# Antibody Fv mutants against a Bacillaceae DUF2922 domain-containing protein

Target, a DUF2922 domain-containing protein from Bacillaceae: MTKRLELIFENEMGGNVTLTLDNPVYPANPVVISSAMDSIVAQNVFTSTGGEIKAKKAARIVDRTVEVIDI

Starting Fv, with heavy and light chains each numbered sequentially: VH: EVQLVQSGAEVKKPGASVKVSCKASGYTGPLAWYHWVRQAPGQGLEWIGYIYRYLGLITYARKFQGRVTMTADTSTSTVYMELSSLRSEDTAVYYCARTSDDGPEPEYYWGQGTLVTVSS VL: DVQVTQSPSSLSASVGDRVTITCRSSQSLLSSDGKNLLSWYLHKPGKAPQLLIYEASNRASGVPDRFSGSGSGTDFTLTISSLQPEDFATYYCQQTKYTPYTFGQGTKVEIK

Here is the predicted structure of the unmutated complex.
């Protein structure tokens, strides 16, 4: 079971750009994550097909669980 | 005030690896970007890459891709840069640099530099 | 990779002189939020680089008023209004819009 952190940004054309990070710090601190996303925007560290990253939009933890059905 | 202290000078043979440390002292927030920059003798400054310690986000300049590895140890406030398959042209002073915690400034705090000499 | 080219490569000047160094980028450094992502550094042998100017025109904390930056897009200028003895150094511009964050080749300012 591996948690993933998804940081969702908006590019210049209004499209979503998602940065996915494995094995994030958990539990997530929303204030710190919000500030980290602001820093990512300010540092201009990404480009996308829809232009530069313009704004932070959302962050989420994705946790995948698999139940094996014995057939 | 943040101070960055780097590990000492190293002499290496071609084909070896070197790992340079950069320890931050003073108050340091978790959201700093650490950059590595080098200067070969008689040359200008050359950007190698960054690590965003909190998220483990890393980017290397294409020239160093495959030979450089950056890591961080949060418990000791230390970041590392390892360069493998050393060549004589890798002889340089290697600097770490950290962003300011309270502003948009790119690389505000710099380490003292680490001389790496690659000679046969 | 974005190329940044400084001019001149070196110059000789006296204390009190006005010094101008230019930096030209192969691509526009103007970001979508209207900031020019170019920095200027001072570097002396045996010392770490020192940030002077960020976002083309903003002085870093503690940098004297005699240093100023200007320009937009692809053409940028660092001006030292009245050169002081401690200003004899090599100056670098750096673009921070596109990785790798490339430096100019440097401008060495020497005492006449």
């Amino acid at each position: 079971m591996t948690k993933r952190l998804e940081l969702i940004f908006e590019n210049e054309m209004g499209g979503n750009v998602t940065l996915t990070l494995d094995n994030p710090v958990y539990p997530a601190n929303p204030v710190v994550i919000s500030s980290a996303m602001d820093s990512i925007v300010a540092q201009n560290v990404f480009t996308s097909t829809g232009g530069e990253i313009k704004a932070k939009k959302a962050a989420r933890i994705v946790d995948r669980t698999v139940e094996v059905i014995d057939i | 005030e943040v101070q960055l202290v780097q590990s000492g000078a190293e002499v290496k043979k071609p084909g070896a690896s070197v790992k340079v440390s950069c320890k931050a002292s003073g108050y340091t927030g978790p959201l700093a970007w650490y950059h590595w920059v080098r200067q070969a003798p008689g040359q200008g400054l050359e950007w190698i890459g960054y690590i965003y310690r909190y998220l483990g986000l890393i980017t290397y300049a294409r020239k160093f891709q495959g030979r450089v590895t950056m890591t961080a140890d949060t418990s000791t406030s230390t970041v590392y840069m390892e360069l493998s398959s050393l060549r004589s042209e890798d002889t340089a002073v290697y600097y770490c640099a950290r962003t300011s915690d309270d502003g948009p400034e790119p690389e505000y705090y710099w380490g003292q530099g680490t001389l790496v000499t690659v000679s046969s | 990779d974005v190329q940044v080219t400084q001019s001149p490569s070196s110059l000789s000047a006296s204390v009190g002189d006005r010094v101008t160094i230019t930096c030209r980028s192969s691509q526009s450094l103007l970001s979508s939020d209207g900031k020019n992502l170019l920095s200027w550094y001072l570097h002396k042998p045996g010392k770490a680089p020192q940030l002077l100017i960020y976002e083309a025109s903003n002085r870093a904390s503690g940098v004297p008023d005699r240093f100023s930056g200007s320009g937009s897009g692809t053409d940028f200028t660092l001006t030292i209004s009245s050169l002081q003895p401690e200003d004899f150094a090599t100056y670098y511009c750096q673009q921070t819009k596109y990785t790798p964050y490339t430096f100019g080749q440097g401008t060495k300012v020497e005492i006449k």

All structures and binding outcomes described here were predicted computationally rather than measured.

## Heavy-chain loops at the target helix

The predicted effect of heavy W33L on affinity was detrimental. In the starting design, which served as the first baseline, this CDR-H1 tryptophan hydrogen-bonded to target S39 and lay against I40, Q43 and V45. The mutant could not be placed reliably on the target. Leucine lacks both the broad ring and its NH donor, which probably explained the loss.

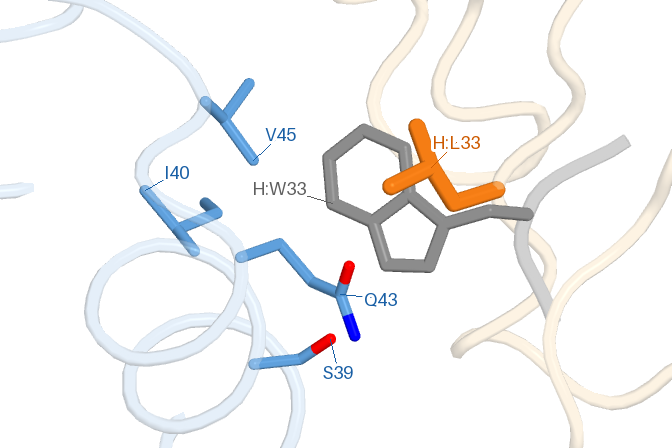
Heavy W33L, with the old side chain in gray, the new one in orange and target S39, I40, Q43 and V45 in blue. These views use one predicted model apiece and draw its polar contacts as dashes; only those that persist from model to model count as bonds in the text.

Introduced into the binder, heavy Y52W+L55R compromised the predicted affinity. In CDR-H2, heavy Y52 had touched target A36 and I40, and heavy L55 had touched target L21 and A36. No dependable binding mode emerged for the mutant. A bulkier ring or a charge could each have been a poor fit for this nonpolar patch.

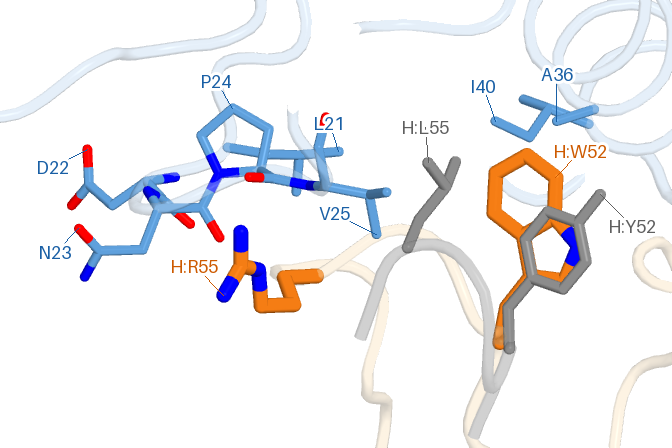
Heavy Y52W+L55R laid onto the baseline pose, with target L21, D22, N23, P24, V25, A36 and I40.

Heavy Y52R alone read as a probable loss in modelled affinity. Its position on the target was uncertain, but the likely cost was putting a charged group where a ring had covered the hydrophobic target residues A36 and I40.

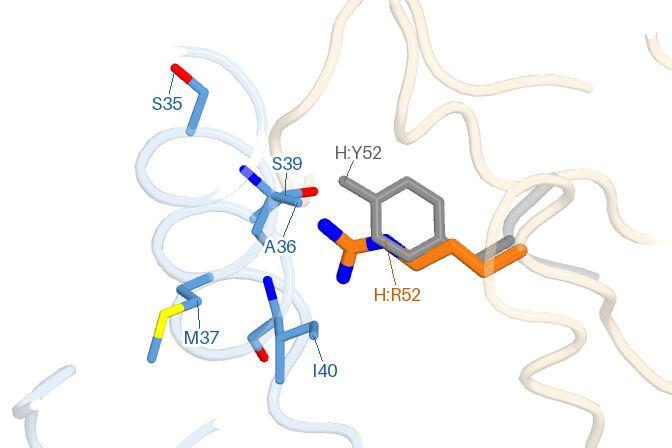
Heavy Y52R laid onto the baseline pose, with target S35, A36, M37, S39 and I40.

Set against the baseline, heavy T99Y outperformed it in the predictions and became the new baseline. The CDR-H3 threonine had made no consistent contact, whereas tyrosine rested against target Q43 and hydrogen-bonded to it. Heavy Y54 also picked up target V25. The longer side chain apparently bridged a gap, bringing a polar group within reach of the glutamine.

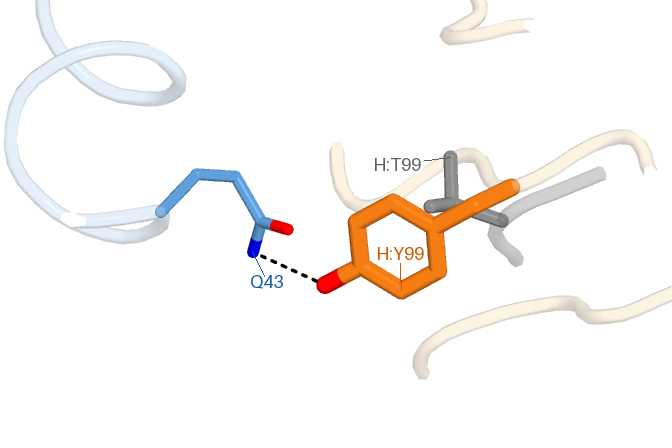
Heavy T99Y beside target Q43.

Under heavy W33Y, the computed affinity moved downward. Tryptophan had covered target S39, I40, Q43 and V45 while bonding to S39, and tyrosine yielded no trustworthy complex. Taken with the leucine mutant, this suggested that the site depended on the indole's size and donor geometry, beyond mere aromatic or hydrophobic character.

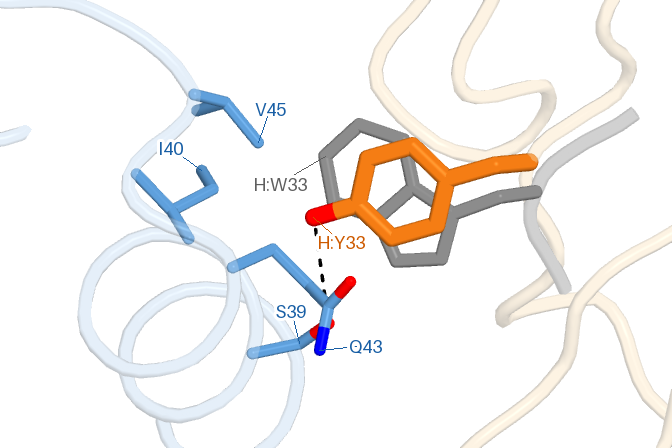
Heavy W33Y with target S39, I40, Q43 and V45.

## CDR-H2 and the CDR3 loops

No effect on affinity was expected from heavy Y50I+Y54F + light Y101R, and the baseline stayed. Heavy I50 kept the contact with target V45, while heavy F54 held target V32 and exchanged V25 for I33 and A36. In CDR-L3, light Y101 had only grazed target Q43, N44 and V45, but arginine hydrogen-bonded to both the side chain and backbone of Q43.

Elsewhere, heavy L57 reached target F46 and light T99 bonded to the target V45 backbone. However, heavy L31 and L55 left target A36, and heavy W33 lost its packing against target S39. The gains and losses may have cancelled out.

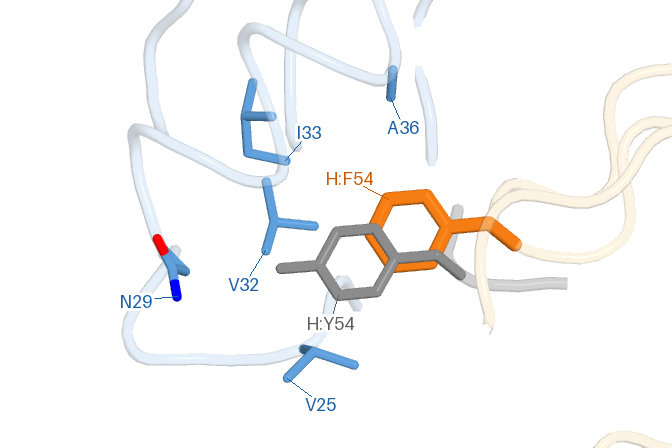
Heavy Y54F with target V25, N29, V32, I33 and A36.

Introducing heavy Y50V+Y54R + light Y101I severely compromised the predicted affinity. Changing the same tyrosines this way left no reliable pose. Arginine at heavy 54 would bring charge to the nonpolar target V25 and V32, and isoleucine at light 101 could offer target Q43 no side-chain hydrogen bond. Valine at heavy 50 might also have fallen short of target V45, though none of these effects was isolated.

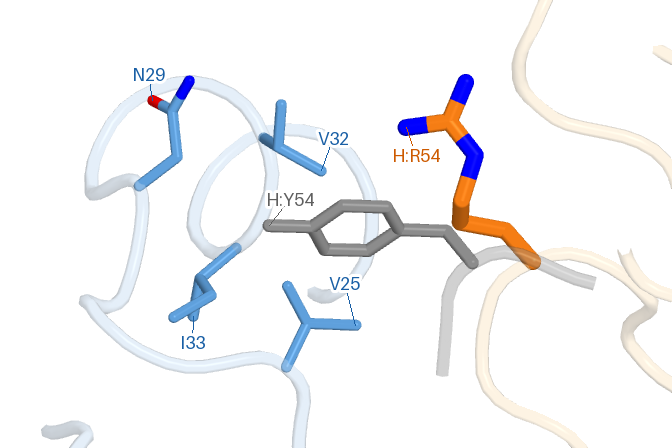
Heavy Y54R with target V25, N29, V32 and I33.

The reading for heavy Y54A+Y99S was a probable large loss in computed affinity. The binder found no well-defined placement. Both mutations replaced rings with short side chains, presumably giving up the cover that heavy Y54 gave target V25 and V32 and the bond from heavy Y99 to target Q43.

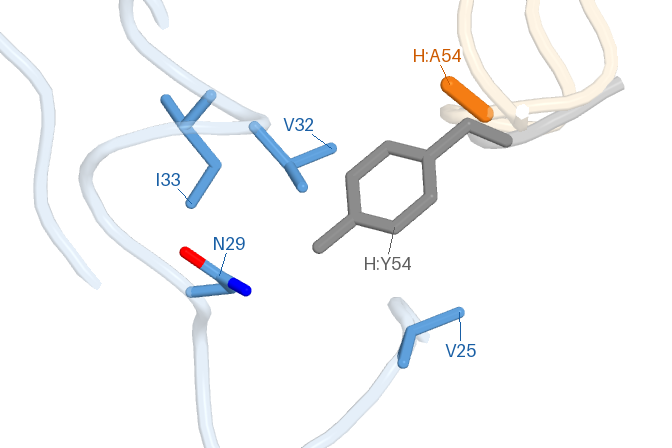
Heavy Y54A with target V25, N29, V32 and I33.

Compared with the baseline, heavy Y50K+L57M was predicted to underperform by a wide margin. Heavy Y50 had met target V45, and heavy L57 had sat against target L19, L21 and I40. The mutant complex was too uncertain to interpret. A lysine beside valine seemed unfavorable, but the more flexible methionine could also have contributed.

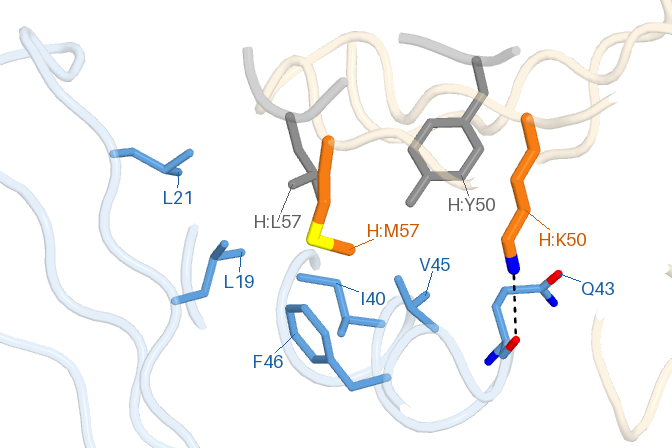
Heavy Y50K+L57M with target L19, L21, I40, Q43, V45 and F46.

## Around target S39 to V45

With light L37F, the predicted affinity moved sharply upward, and the mutation was carried forward. The CDR-L1 leucine had touched only target N44, while phenylalanine spanned Q43 and N44, plausibly because a flat ring lies well against amide side chains. Nearby, light S32 gained a hydrogen bond to target E12, and light K35 gained one to the target A42 backbone. These gains apparently outweighed the loss of heavy Y50's packing against target V45 and of light K97's backbone bond to target N44.

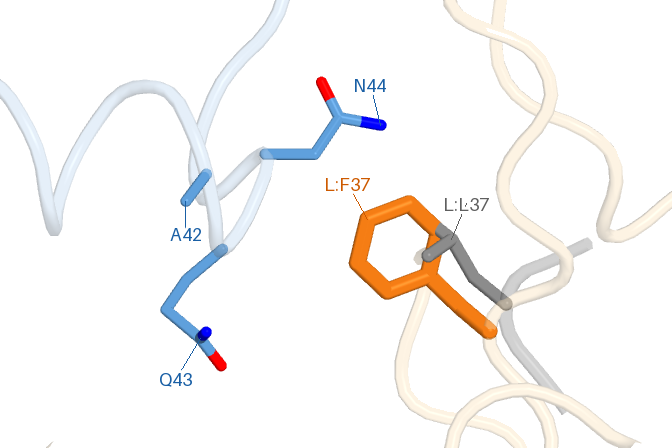
Light L37F with target A42, Q43 and N44.

The modelled effect of heavy D101T on affinity was detrimental. The CDR-H3 aspartate had sat against target S39 and hydrogen-bonded to S39 and Q43. Threonine merely brushed S39, although heavy L55 gained target L7. A carboxylate probably reached and accepted bonds from these donors better than a short hydroxyl side chain could.

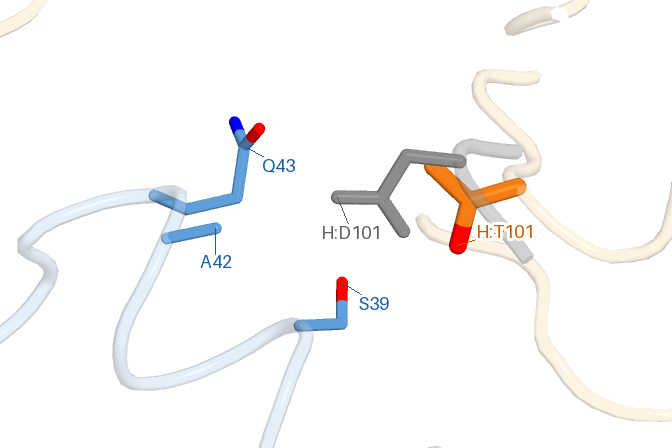
Heavy D101T with target S39, A42 and Q43.

Placed in the binder, heavy Y50F conserved the predicted affinity and was not kept. Tyrosine had by now only skimmed target V45, and phenylalanine settled against it, while light K35 lost its bond to the target A42 backbone. The tyrosine hydroxyl appeared dispensable.

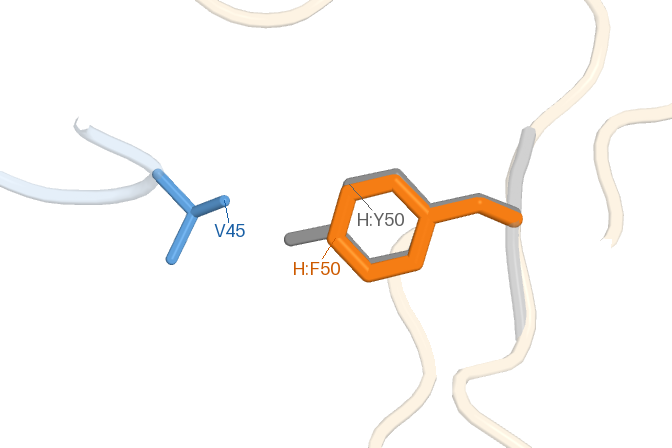
Heavy Y50F beside target V45.

## CDR-H2, CDR-H3 and CDR-L1

Heavy R53T+D102E read as a probable gain in computed affinity, and both mutations joined the baseline. Neither position contacted the target consistently before or after, so direct contacts did not explain the result. The loops may have shifted: heavy P30 reached target V32, heavy L55 reached target L7, and heavy Y54 hydrogen-bonded to the target N29 backbone. Heavy D101 meanwhile lost its packing against target S39 and its bond to Q43.

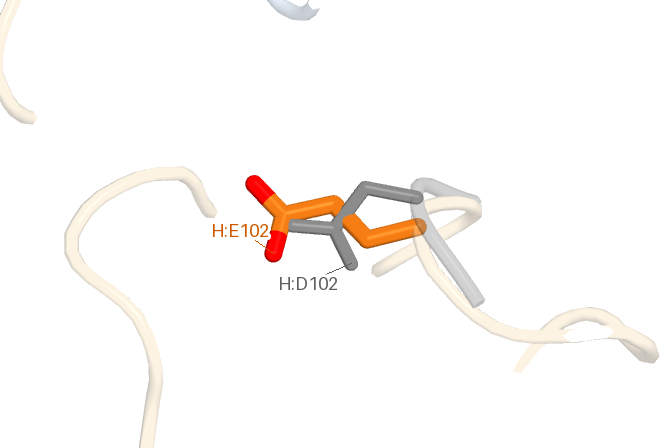
Heavy D102E, with no target residue near enough to be drawn.

Against that baseline, heavy Y50P+L55N greatly underperformed in the predictions. No credible pose was obtained. Heavy L55 had nestled among target L7, L21 and A36, where a polar asparagine would be poorly matched. Heavy Y50 had made little contact with target V45, but proline could have distorted the binder's backbone there.

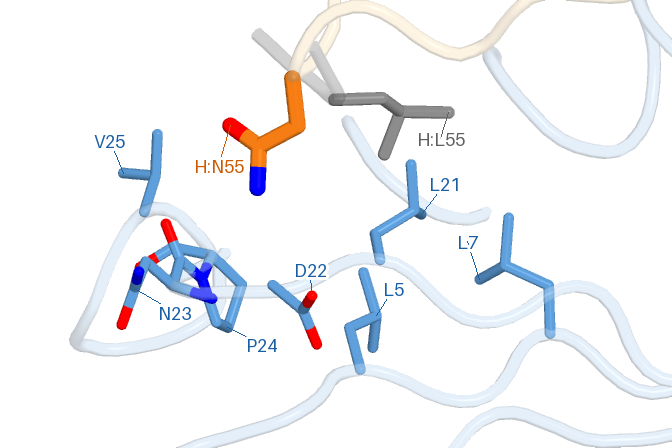
Heavy L55N with target L5, L7, L21, D22, N23, P24 and V25.

Under heavy Y52F+Y99H + light S32V, the expected affinity moved downward. Heavy F52 retained target A36 and I40. Heavy H99 still bonded to target Q43 but no longer lay against it. Light V32 touched target E12 and E52 and kept its backbone bond to E52, yet lost the serine's side-chain bonds to both glutamates.

Heavy D101 regained its bond to target Q43, while heavy P30 lost target V32 and heavy Y54 lost target V25 and N29. The cost could not be assigned to any one mutation.

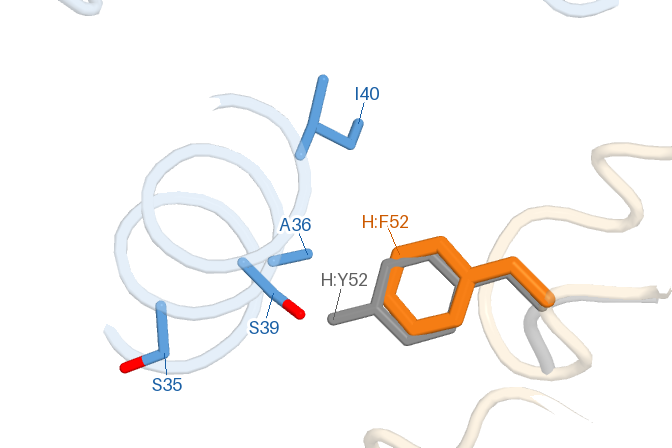
Heavy Y52F with target S35, A36, S39 and I40.

The predicted effect of heavy Y52L+L55I + light S32Y on affinity was beneficial, and this mutant became the baseline. Heavy L52 kept target I40 but released A36, and heavy I55 traded target L7 for L5 while holding L21 and A36. Heavy L31 lost a contact with target V32.

Like valine, light Y32 replaced the serine's side-chain bonds with packing against target E12 and E52, and preserved the backbone bond to E52. It also extended to target K54, lying against it and hydrogen-bonding to its backbone. That added reach may have helped, as may the reshaped hydrophobic surface of CDR-H2, but the mutations were only tested together.

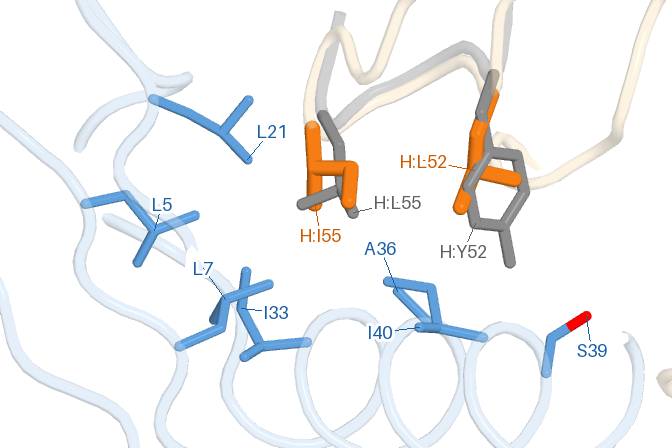
Heavy Y52L+L55I with target L5, L7, L21, I33, A36, S39 and I40.

## Target S39 and the start of the helix

Heavy W33S read as a probable large loss in predicted affinity. Serine hydrogen-bonded to target Q43 but gave up tryptophan's bond to S39 and its broad contact with S39, I40, Q43 and V45. Heavy D101 also lost its bond to target S39, heavy Y54 lost target I33, and heavy L57 lost target F46. New contacts from heavy H35, heavy L52 and light S31 to target Q43, A36 and E52, respectively, apparently could not replace the indole.

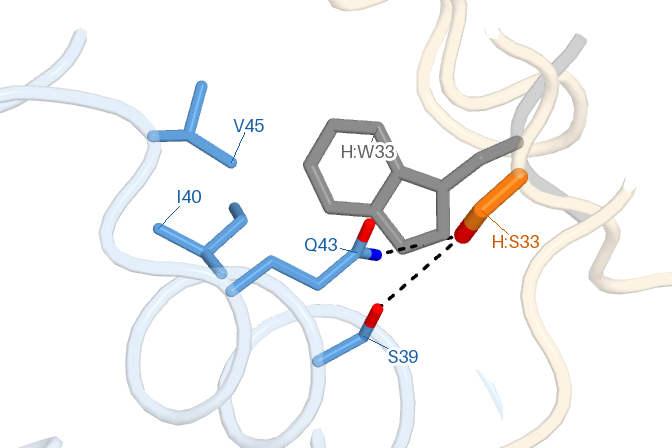
Heavy W33S with target S39, I40, Q43 and V45.

Relative to the baseline, heavy Y54W+D101S + light T96Y was predicted to underperform. Heavy W54 still covered target V25, V32 and I33, but touched N29 without the tyrosine's bond to its backbone. Heavy S101 scarcely reached target S39, to which aspartate had bonded. Light T96 had grazed target Q43, and tyrosine there found no stable partner.

Heavy P30 also left target V32, heavy W33 lost packing against target S39, and light K35 lost its bond to target A42. The missing hydrogen bonds offered a plausible explanation, consistent with heavy D101T.

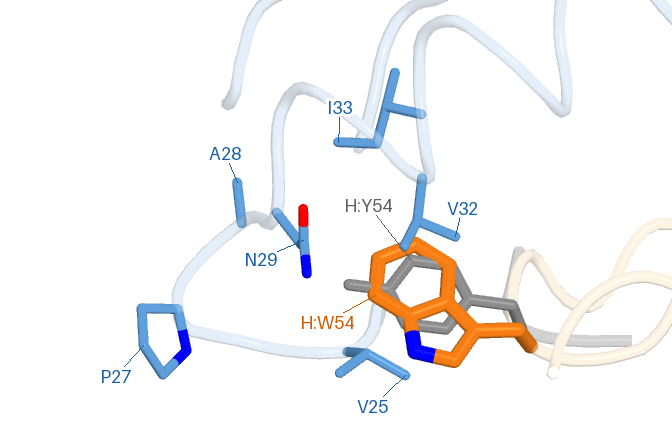
Heavy Y54W with target V25, P27, A28, N29, V32 and I33.

## The whole interface

The best design carried heavy Y52L+R53T+L55I+T99Y+D102E + light S32Y+L37F. It was predicted to bind far better than the start, with a confidently modelled interface.

Final sequence: VH: EVQLVQSGAEVKKPGASVKVSCKASGYTGPLAWYHWVRQAPGQGLEWIGYILTYIGLITYARKFQGRVTMTADTSTSTVYMELSSLRSEDTAVYYCARYSDEGPEPEYYWGQGTLVTVSS VL: DVQVTQSPSSLSASVGDRVTITCRSSQSLLSYDGKNFLSWYLHKPGKAPQLLIYEASNRASGVPDRFSGSGSGTDFTLTISSLQPEDFATYYCQQTKYTPYTFGQGTKVEIK

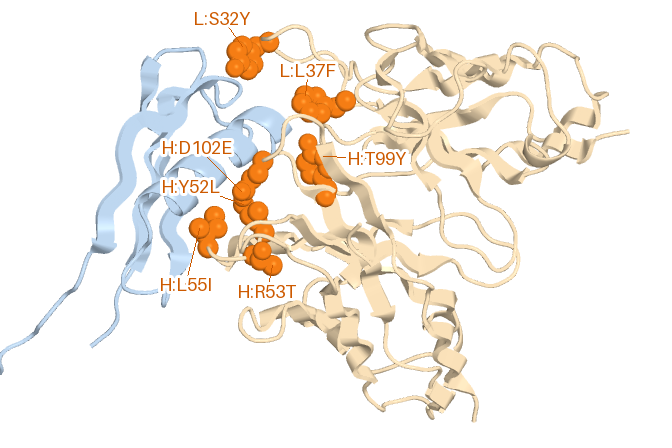
The final complex, with the target in pale blue, the binder in pale orange and side chains that differ from the start as orange spheres.

Along the target helix, the predictions favored tryptophan at heavy 33 over target S39, I40, Q43 and V45. It was supported by tyrosine at heavy 99, bonding to target Q43, and aspartate at heavy 101, bonding to target S39. On the light chain, they favored phenylalanine at 37 against target Q43 and N44. The best design also had light Y32 across target E12, E52 and K54, and a salt bridge from light K97 to target E52.

The nonpolar target patch of L5, L19, L21, A36, I40 and F46 was best matched by leucine or isoleucine at heavy 52, 55 and 57. Tyrosine at heavy 54 supplied both a ring for target V25, V32 and I33 and a bond to the N29 backbone. Heavy 50 tolerated phenylalanine.

The predictions disfavored smaller residues at heavy 33, arginine at heavy 52 and short hydroxyl side chains at heavy 101. On the weaker evidence of combined mutations, they also argued against positive charge at heavy 50, 54 or 55, proline at heavy 50, asparagine at heavy 55, and removing the rings at heavy 54 and 99.